The target is a protein adenylyltransferase, or possibly one domain of it. Its site combines hydrophobic patches on helices with exposed strand backbone and several acidic side chains.

Target sequence: MKLSDIKTKSIPILKKHGIKKAAIFGSYVRGEETKESDIDLLVEFIDVKNKSLLDLIGLEQELEEFFNKKVDVITYNSIHPLLKDYILGEQEVFYEEEY

Starting design, an 80-residue helical minibinder: SPMLPRIVGSFLRKVRKTVRIAKSEAIAKVLIRSLLEHFLEFVREPEDKREMMRMVARARDKTKNPVLKSVLSFFLELLQ

A model of the two together, with the target as the first chain:
């Protein structure tokens, strides 16, 4: 599955789950992905105060069912400071919406 | 809980990612402790906790990555 397909096809699902910003990072961005690679997404919810881990897992589940691949979703607010420069340094933002 | 496999699956994927990015067992253990505390808010029943421990132990035993194996062992000790 190509990086462009992941970007394009994930947007309707991201909108359904109330995402206002999404980026991809990890092996797909570096062009190092294999059949076993996770799709790594970085997201921001529109209403972050009312979202929990269960909302994140629900998004992961729907994306996994759609792509038939493992999907790892993290939020911008949950990035540990020790990882921030690494993850943000390789992200490719592909979706950002106004309300 | 019917959500438990999804919760533990998400946890293990994030642990595996953390080990890959951290490149240090010591840093990975610090990050895993924080991740565990967040996930345990959603694994409260003793039966679910025991099942989570079994799933994590299976992942520990399956992996050939010695850093990941050590981190998962550390996690199981924290659960006790």
């Amino acid at each position: 599955m190509k990086l462009s397909d992941i970007k394009t096809k994930s947007i309707p699902i991201l909108k359904k789950h109330g995402i206002k910003k999404a980026a991809i990072f990890g092996s797909y961005v570096r062009g190092e992905e294999t059949k076993e690679s996770d799709i790594d997404l970085l997201v921001e919810f529109i209403d972050v105060k009312n979202k929990s881990l269960l909302d994140l897992i629900g998004l992961e589940q729907e994306l996994e069912e759609f792509f038939n691949k493992k999907v790892d979703v993290i939020t911008y607010n949950s990035i540990h400071p020790l990882l921030k420069d690494y993850i943000l340094g390789e992200q490719e933002v592909f979706y950002e919406e106004e309300y | 809980s019917p959500m438990l496999p999804r919760i533990v699956g998400s946890f293990l994927r994030k642990v595996r990612k953390t080990v890959r990015i951290a490149k240090s067992e010591a840093i990975a253990k610090v990050l895993i402790r924080s991740l565990l505390e967040h996930f345990l808010e959603f694994v409260r029943e003793p039966e679910d906790k025991r099942e989570m421990m079994r799933m994590v132990a299976r992942a520990r035993d399956k992996t050939k990555n010695p850093v990941l194996k050590s981190v998962l062992s550390f996690f199981l000790e924290l659960l006790q």

Nothing was assayed; all structures and effects on binding were computed. Each step mutated the working design, the best variant up to that point.

## Step 1: M53R

Met53, on binder helix 3, had no stable contact with the target. Note: M53R was expected to leave the complex about unchanged, and it was not kept. The arginine found no steady partner either, although binder Lys17 gained a salt bridge to target Asp72.

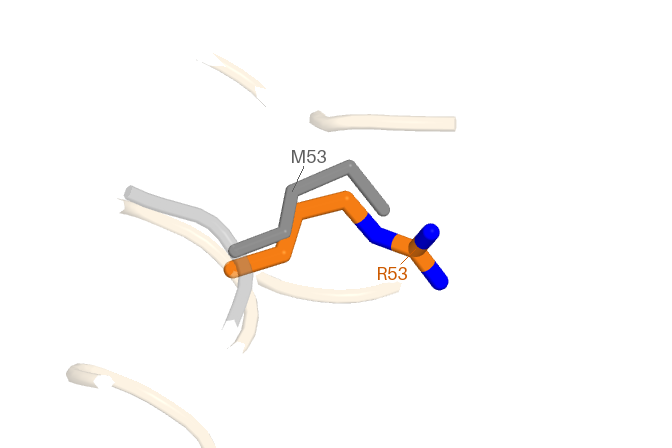
M53R, with the old side chain gray and the new one orange; target residues, blue in close-ups, are too distant to appear here. Here and below, any dashes link polar atoms that lie close in one sampled model; the discussion ignores those that don't recur across predictions.

## Step 2: S10K

Ser10, on binder helix 1, lay against target Ile57 and hydrogen-bonded to Glu60. In the model, S10K seemed unfavorable to binding, so serine stayed. The lysine could not be placed reliably. Its charge suited the glutamate, but the position may have needed a short side chain.

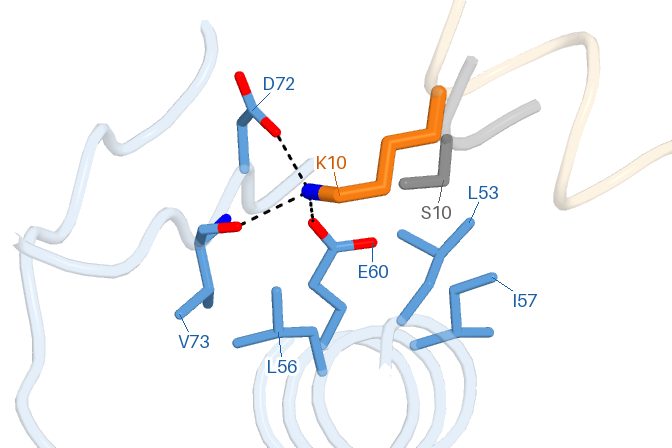
S10K among target residues including Ile57, Glu60 and Asp72.

## Step 3: F39V

Phe39, on binder helix 2, rested on target Leu53. Summary for F39V: a predicted setback, not retained. The variant's pose was uncertain, but valine was plausibly too short to cover the leucine as the ring had.

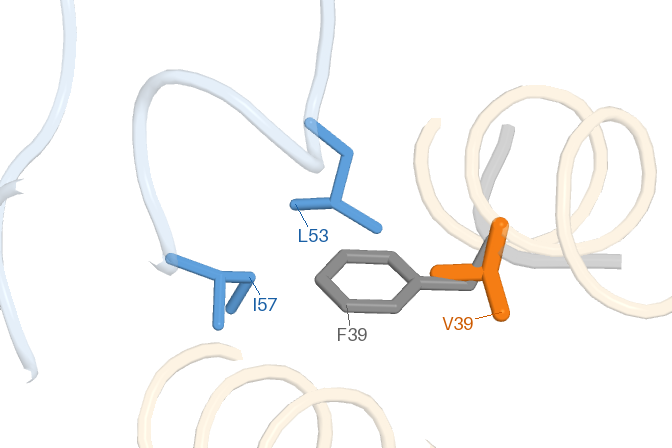
F39V with target Leu53 and Ile57.

## Step 4: R6A

Arg6, on binder helix 1, touched target Gln61 and formed a salt bridge with Glu64. Note: R6A was expected to strengthen the complex, and it entered the working design. Alanine kept the Gln61 contact without the bridge. Its strong preference for helices may have outweighed a dispensable charge pair.

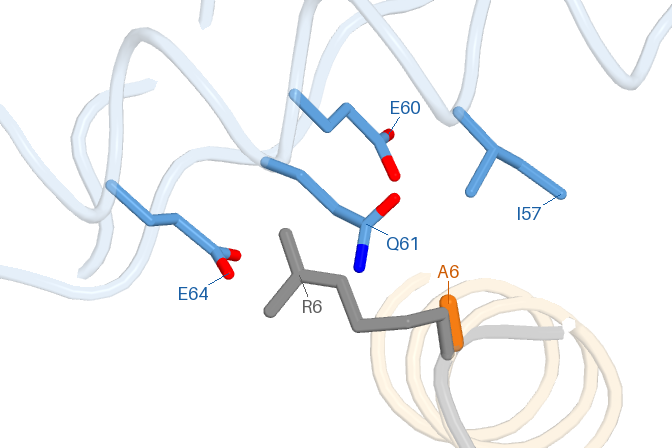
R6A with target Ile57, Glu60, Gln61 and Glu64.

## Step 5: K14R

Lys14, on binder helix 1, formed salt bridges with target Glu60 and Asp72 and hydrogen-bonded to the Val73 backbone. Modelled in the working design, K14R seemed strongly unfavorable to binding and was dropped. No trustworthy pose emerged. Since the charge was conserved, arginine's broad, flat tip probably fitted poorly where lysine's compact amine had sat.

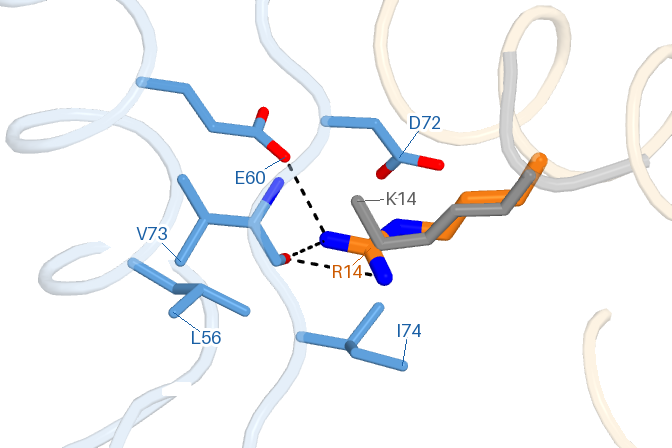
K14R among target residues including Glu60, Asp72 and Val73.

## Step 6: K17A

Lys17, on binder helix 1, lay against target Asp40 in a salt bridge. Summary for K17A: a computed setback, so lysine remained. Alanine only grazed target Asp72, and binder Phe42 lost target Ser52. Binder Arg16 and Arg20 paired with target Asp38 and Asp40, respectively, but apparently could not compensate, perhaps partly because Arg16 also approached the positive target Lys70.

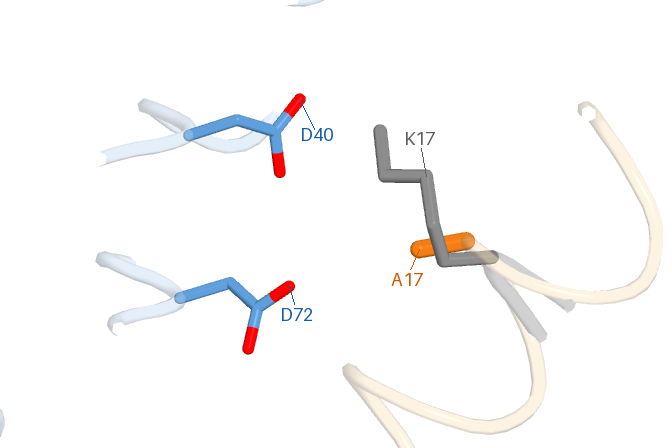
K17A with target Asp40 and Asp72.

## Step 7: L31V

Leu31, on binder helix 2, sat against target His80, Leu82 and Leu83. Note: L31V was expected to strengthen the complex, and it was carried forward. Valine kept those partners and binder Ile27 reached target Leu82, while binder Arg13 lost its hydrogen bond to the target Val71 backbone. The shorter side chain may have let helix 2 settle closer.

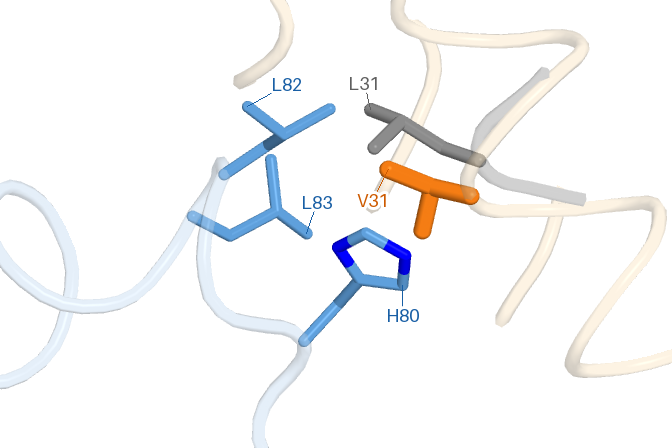
L31V with target His80, Leu82 and Leu83.

## Step 8: R58S

Arg58, on binder helix 3, had no lasting partner on the target. R58S seemed inconsequential for predicted binding and was left out. Serine also stayed off the interface, which probably explained the indifference.

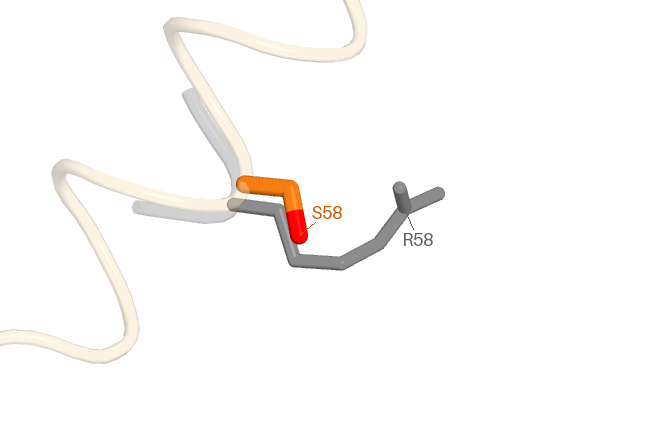
R58S, with no target residue near enough to draw.

## Step 9: R13N

Arg13, on binder helix 1, bridged to target Glu60 and Glu64 but lay near the like-charged Lys70. Summary for R13N: a roughly neutral change in the model, not adopted. Asparagine merely brushed target Asp38, Glu64, Lys70 and Val71. Lost attraction and relieved repulsion may have cancelled.

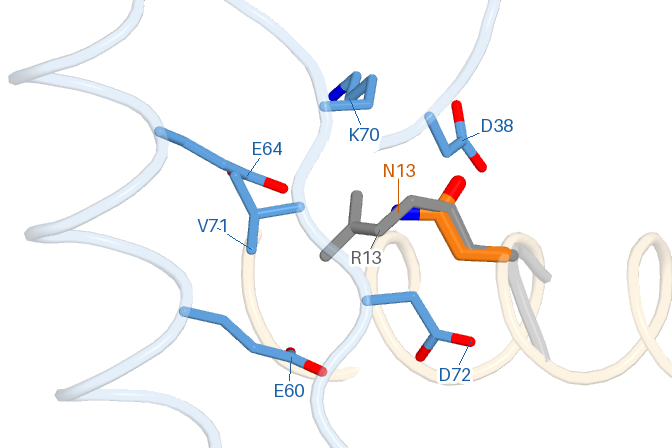
R13N among target residues including Glu60, Glu64 and Lys70.

## Step 10: I21A

Ile21, on binder helix 1, nestled against target Leu83, Tyr86 and Ile87. Note: I21A was expected to weaken the complex, and isoleucine stayed. Alanine no longer reached Ile87, and binder Phe42 lost target Ser52. Underfilling this hydrophobic patch likely cost more than binder Arg13 gained by contacting target Val71 and Asp72.

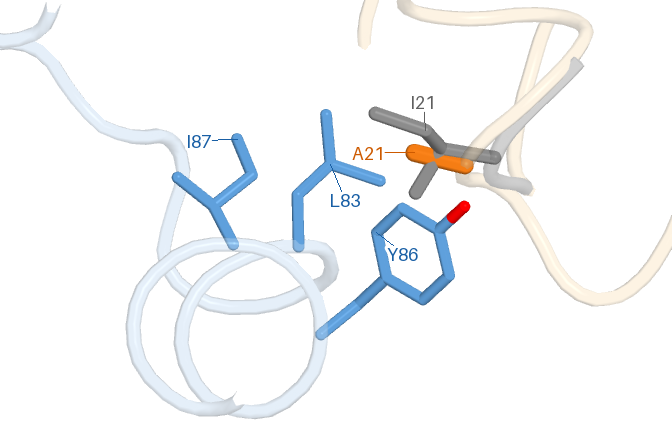
I21A with target Leu83, Tyr86 and Ile87.

## Step 11: I27D

Ile27, on binder helix 2, touched target Leu82. Placed in the working design, I27D seemed favorable to predicted binding and was kept. Aspartate still touched Leu82, while binder Arg13 regained its hydrogen bond to the target Val71 backbone and met Asp72. The binder may have shifted subtly; the local contact alone did not explain the gain.

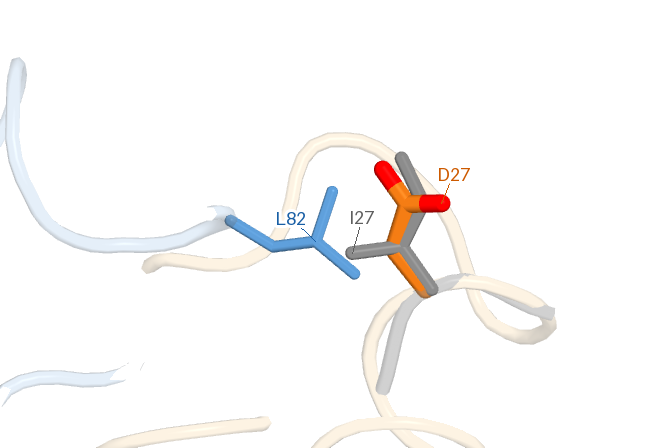
I27D with target Leu82.

## Step 12: V31L

Binder Val31 contacted target His80, Leu82 and Leu83, and this mutation restored the starting leucine. Summary for V31L: a large predicted setback, so valine remained. Leucine had the same partners, but binder Arg13, Ile21 and Val30 lost their packing against target Asp72, Ile87 and Leu82, respectively. Consistent with step 7, the extra bulk may have propped the surfaces apart.

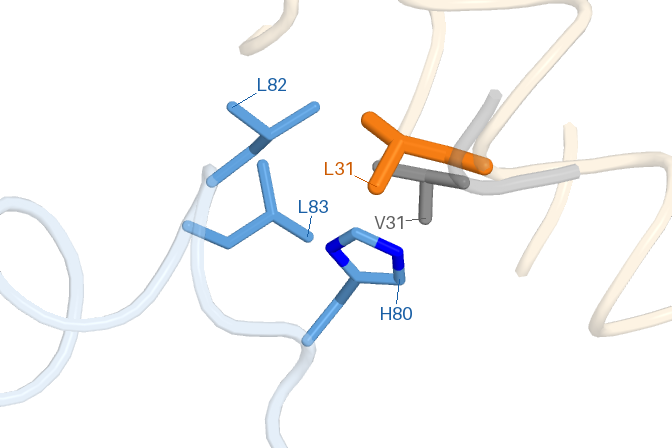
V31L with target His80, Leu82 and Leu83.

## Step 13: V30E and H38R

On binder helix 2, Val30 touched target Leu82 and His38 touched target Leu53. Note: V30E with H38R was expected to leave the complex essentially unchanged, and neither was kept. Glu30 still met Leu82, Arg38 only skimmed target Leu53 and Ser78, and binder Lys17 lost its packing and salt bridge with target Asp72. Both mutations may have been tolerated, or their effects may have offset each other.

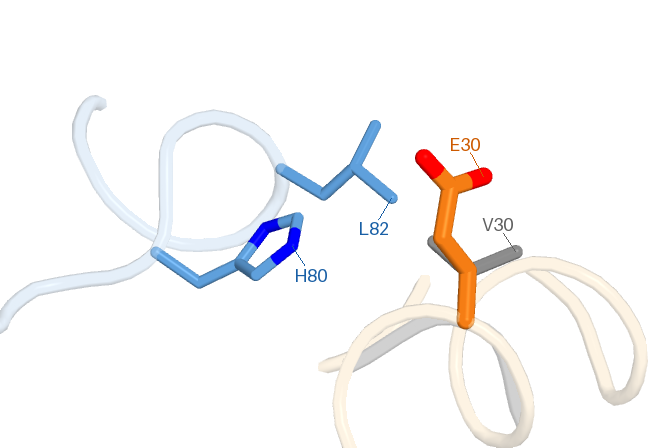
V30E with target His80 and Leu82.

## Step 14: I32V and F75V

Neither Ile32, on binder helix 2, nor Phe75, on helix 4, consistently contacted the target. Together, I32V and F75V seemed favorable to modelled binding, and both joined the working design. The valines also stayed off the interface, while binder Arg13 and His38 lost contact with target Asp72 and Leu53, respectively. The contacts did not explain the improvement, and neither mutation could be credited alone.

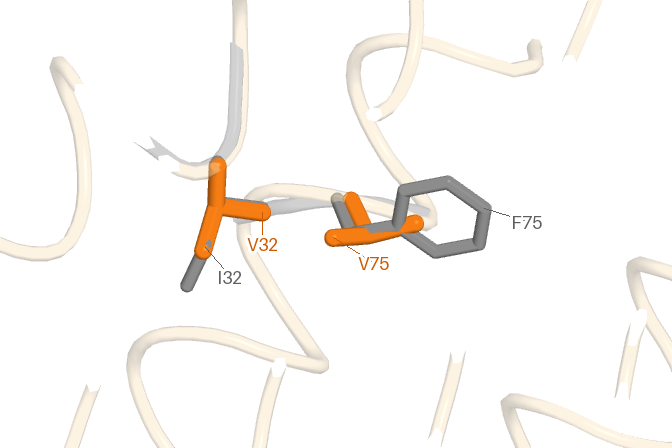
I32V and F75V, with no target residue near enough to draw.

## Step 15: I21F

Binder Ile21 still rested on target Leu83, Tyr86 and Ile87. Summary for I21F: a predicted setback, not retained. The ring kept Tyr86 and Ile87 and reached target Phe25 and Glu90, but left Leu83, which binder Thr18 now touched. With alanine also disfavored, this patch appeared to prefer isoleucine's intermediate size.

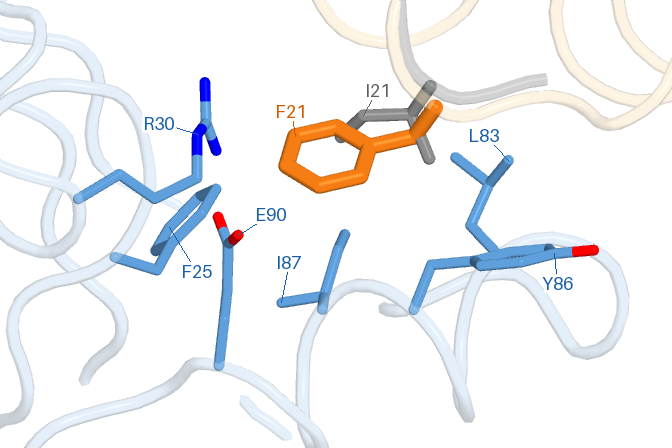
I21F among target residues including Phe25, Leu83, Tyr86, Ile87 and Glu90.

## Step 16: R13N

In the updated working design, binder Arg13 still paired with target Glu60 and Glu64 near Lys70. Note: R13N was again expected to leave the complex about unchanged, and arginine stayed. Asparagine made only glancing contact with target Asp38, Lys70, Val71 and Asp72, while binder His38 regained target Leu53. The arginine's salt bridges apparently brought little net benefit.

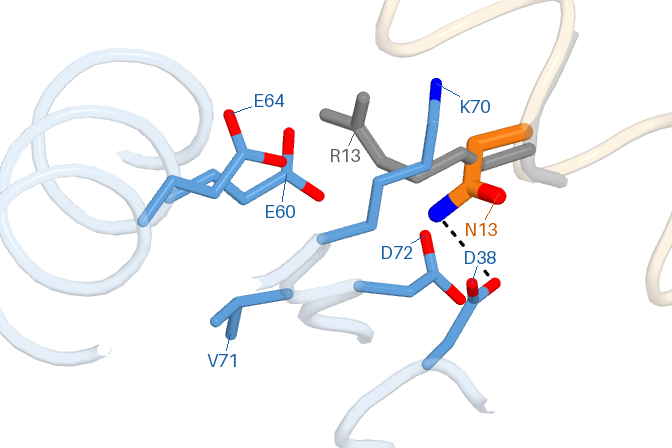
R13N among target residues including Asp38, Glu60, Glu64 and Lys70.

## The final design and what the target favors

The best design came from step 14 and carried R6A, I27D, L31V, I32V and F75V. It ranked far above the start in predicted binding, with a confidently modelled interface.

Final sequence: SPMLPAIVGSFLRKVRKTVRIAKSEADAKVVVRSLLEHFLEFVREPEDKREMMRMVARARDKTKNPVLKSVLSFVLELLQ

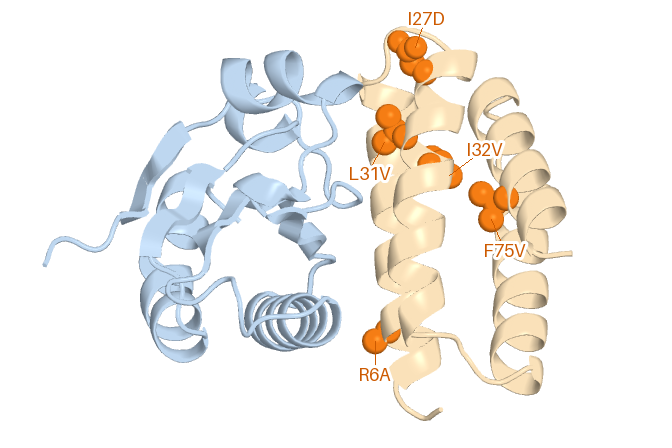
The final complex, with the target pale blue, the binder pale orange and side chains that differ from the start as orange spheres.

On binder helix 1, the predictions favored lysines facing the target's acidic residues: Lys14 at Glu60, Asp72 and the Val73 backbone, and Lys17 at Asp40 and Asp72. Positive charge was not favored everywhere, however. Small side chains did better at binder positions 6 and 10, and Arg13 was replaceable by asparagine.

Hydrophobic contacts flanked these charges. On one side, binder Ile7, Phe39 and Phe42 covered the patch formed by target Leu53, Leu54 and Ile57, although only Phe39 was varied. On the other, the predictions favored binder Ile21 against target Leu83, Tyr86 and Ile87, compact Val31 against His80, Leu82 and Leu83, and Asp27 beside Leu82. Away from the interface, they favored valines at binder positions 32 and 75, tested only together.

The predictions argued most strongly against arginine at binder position 14 and leucine at 31. They also disfavored lysine at 10, alanine at 17, valine at 39, and either alanine or phenylalanine at 21.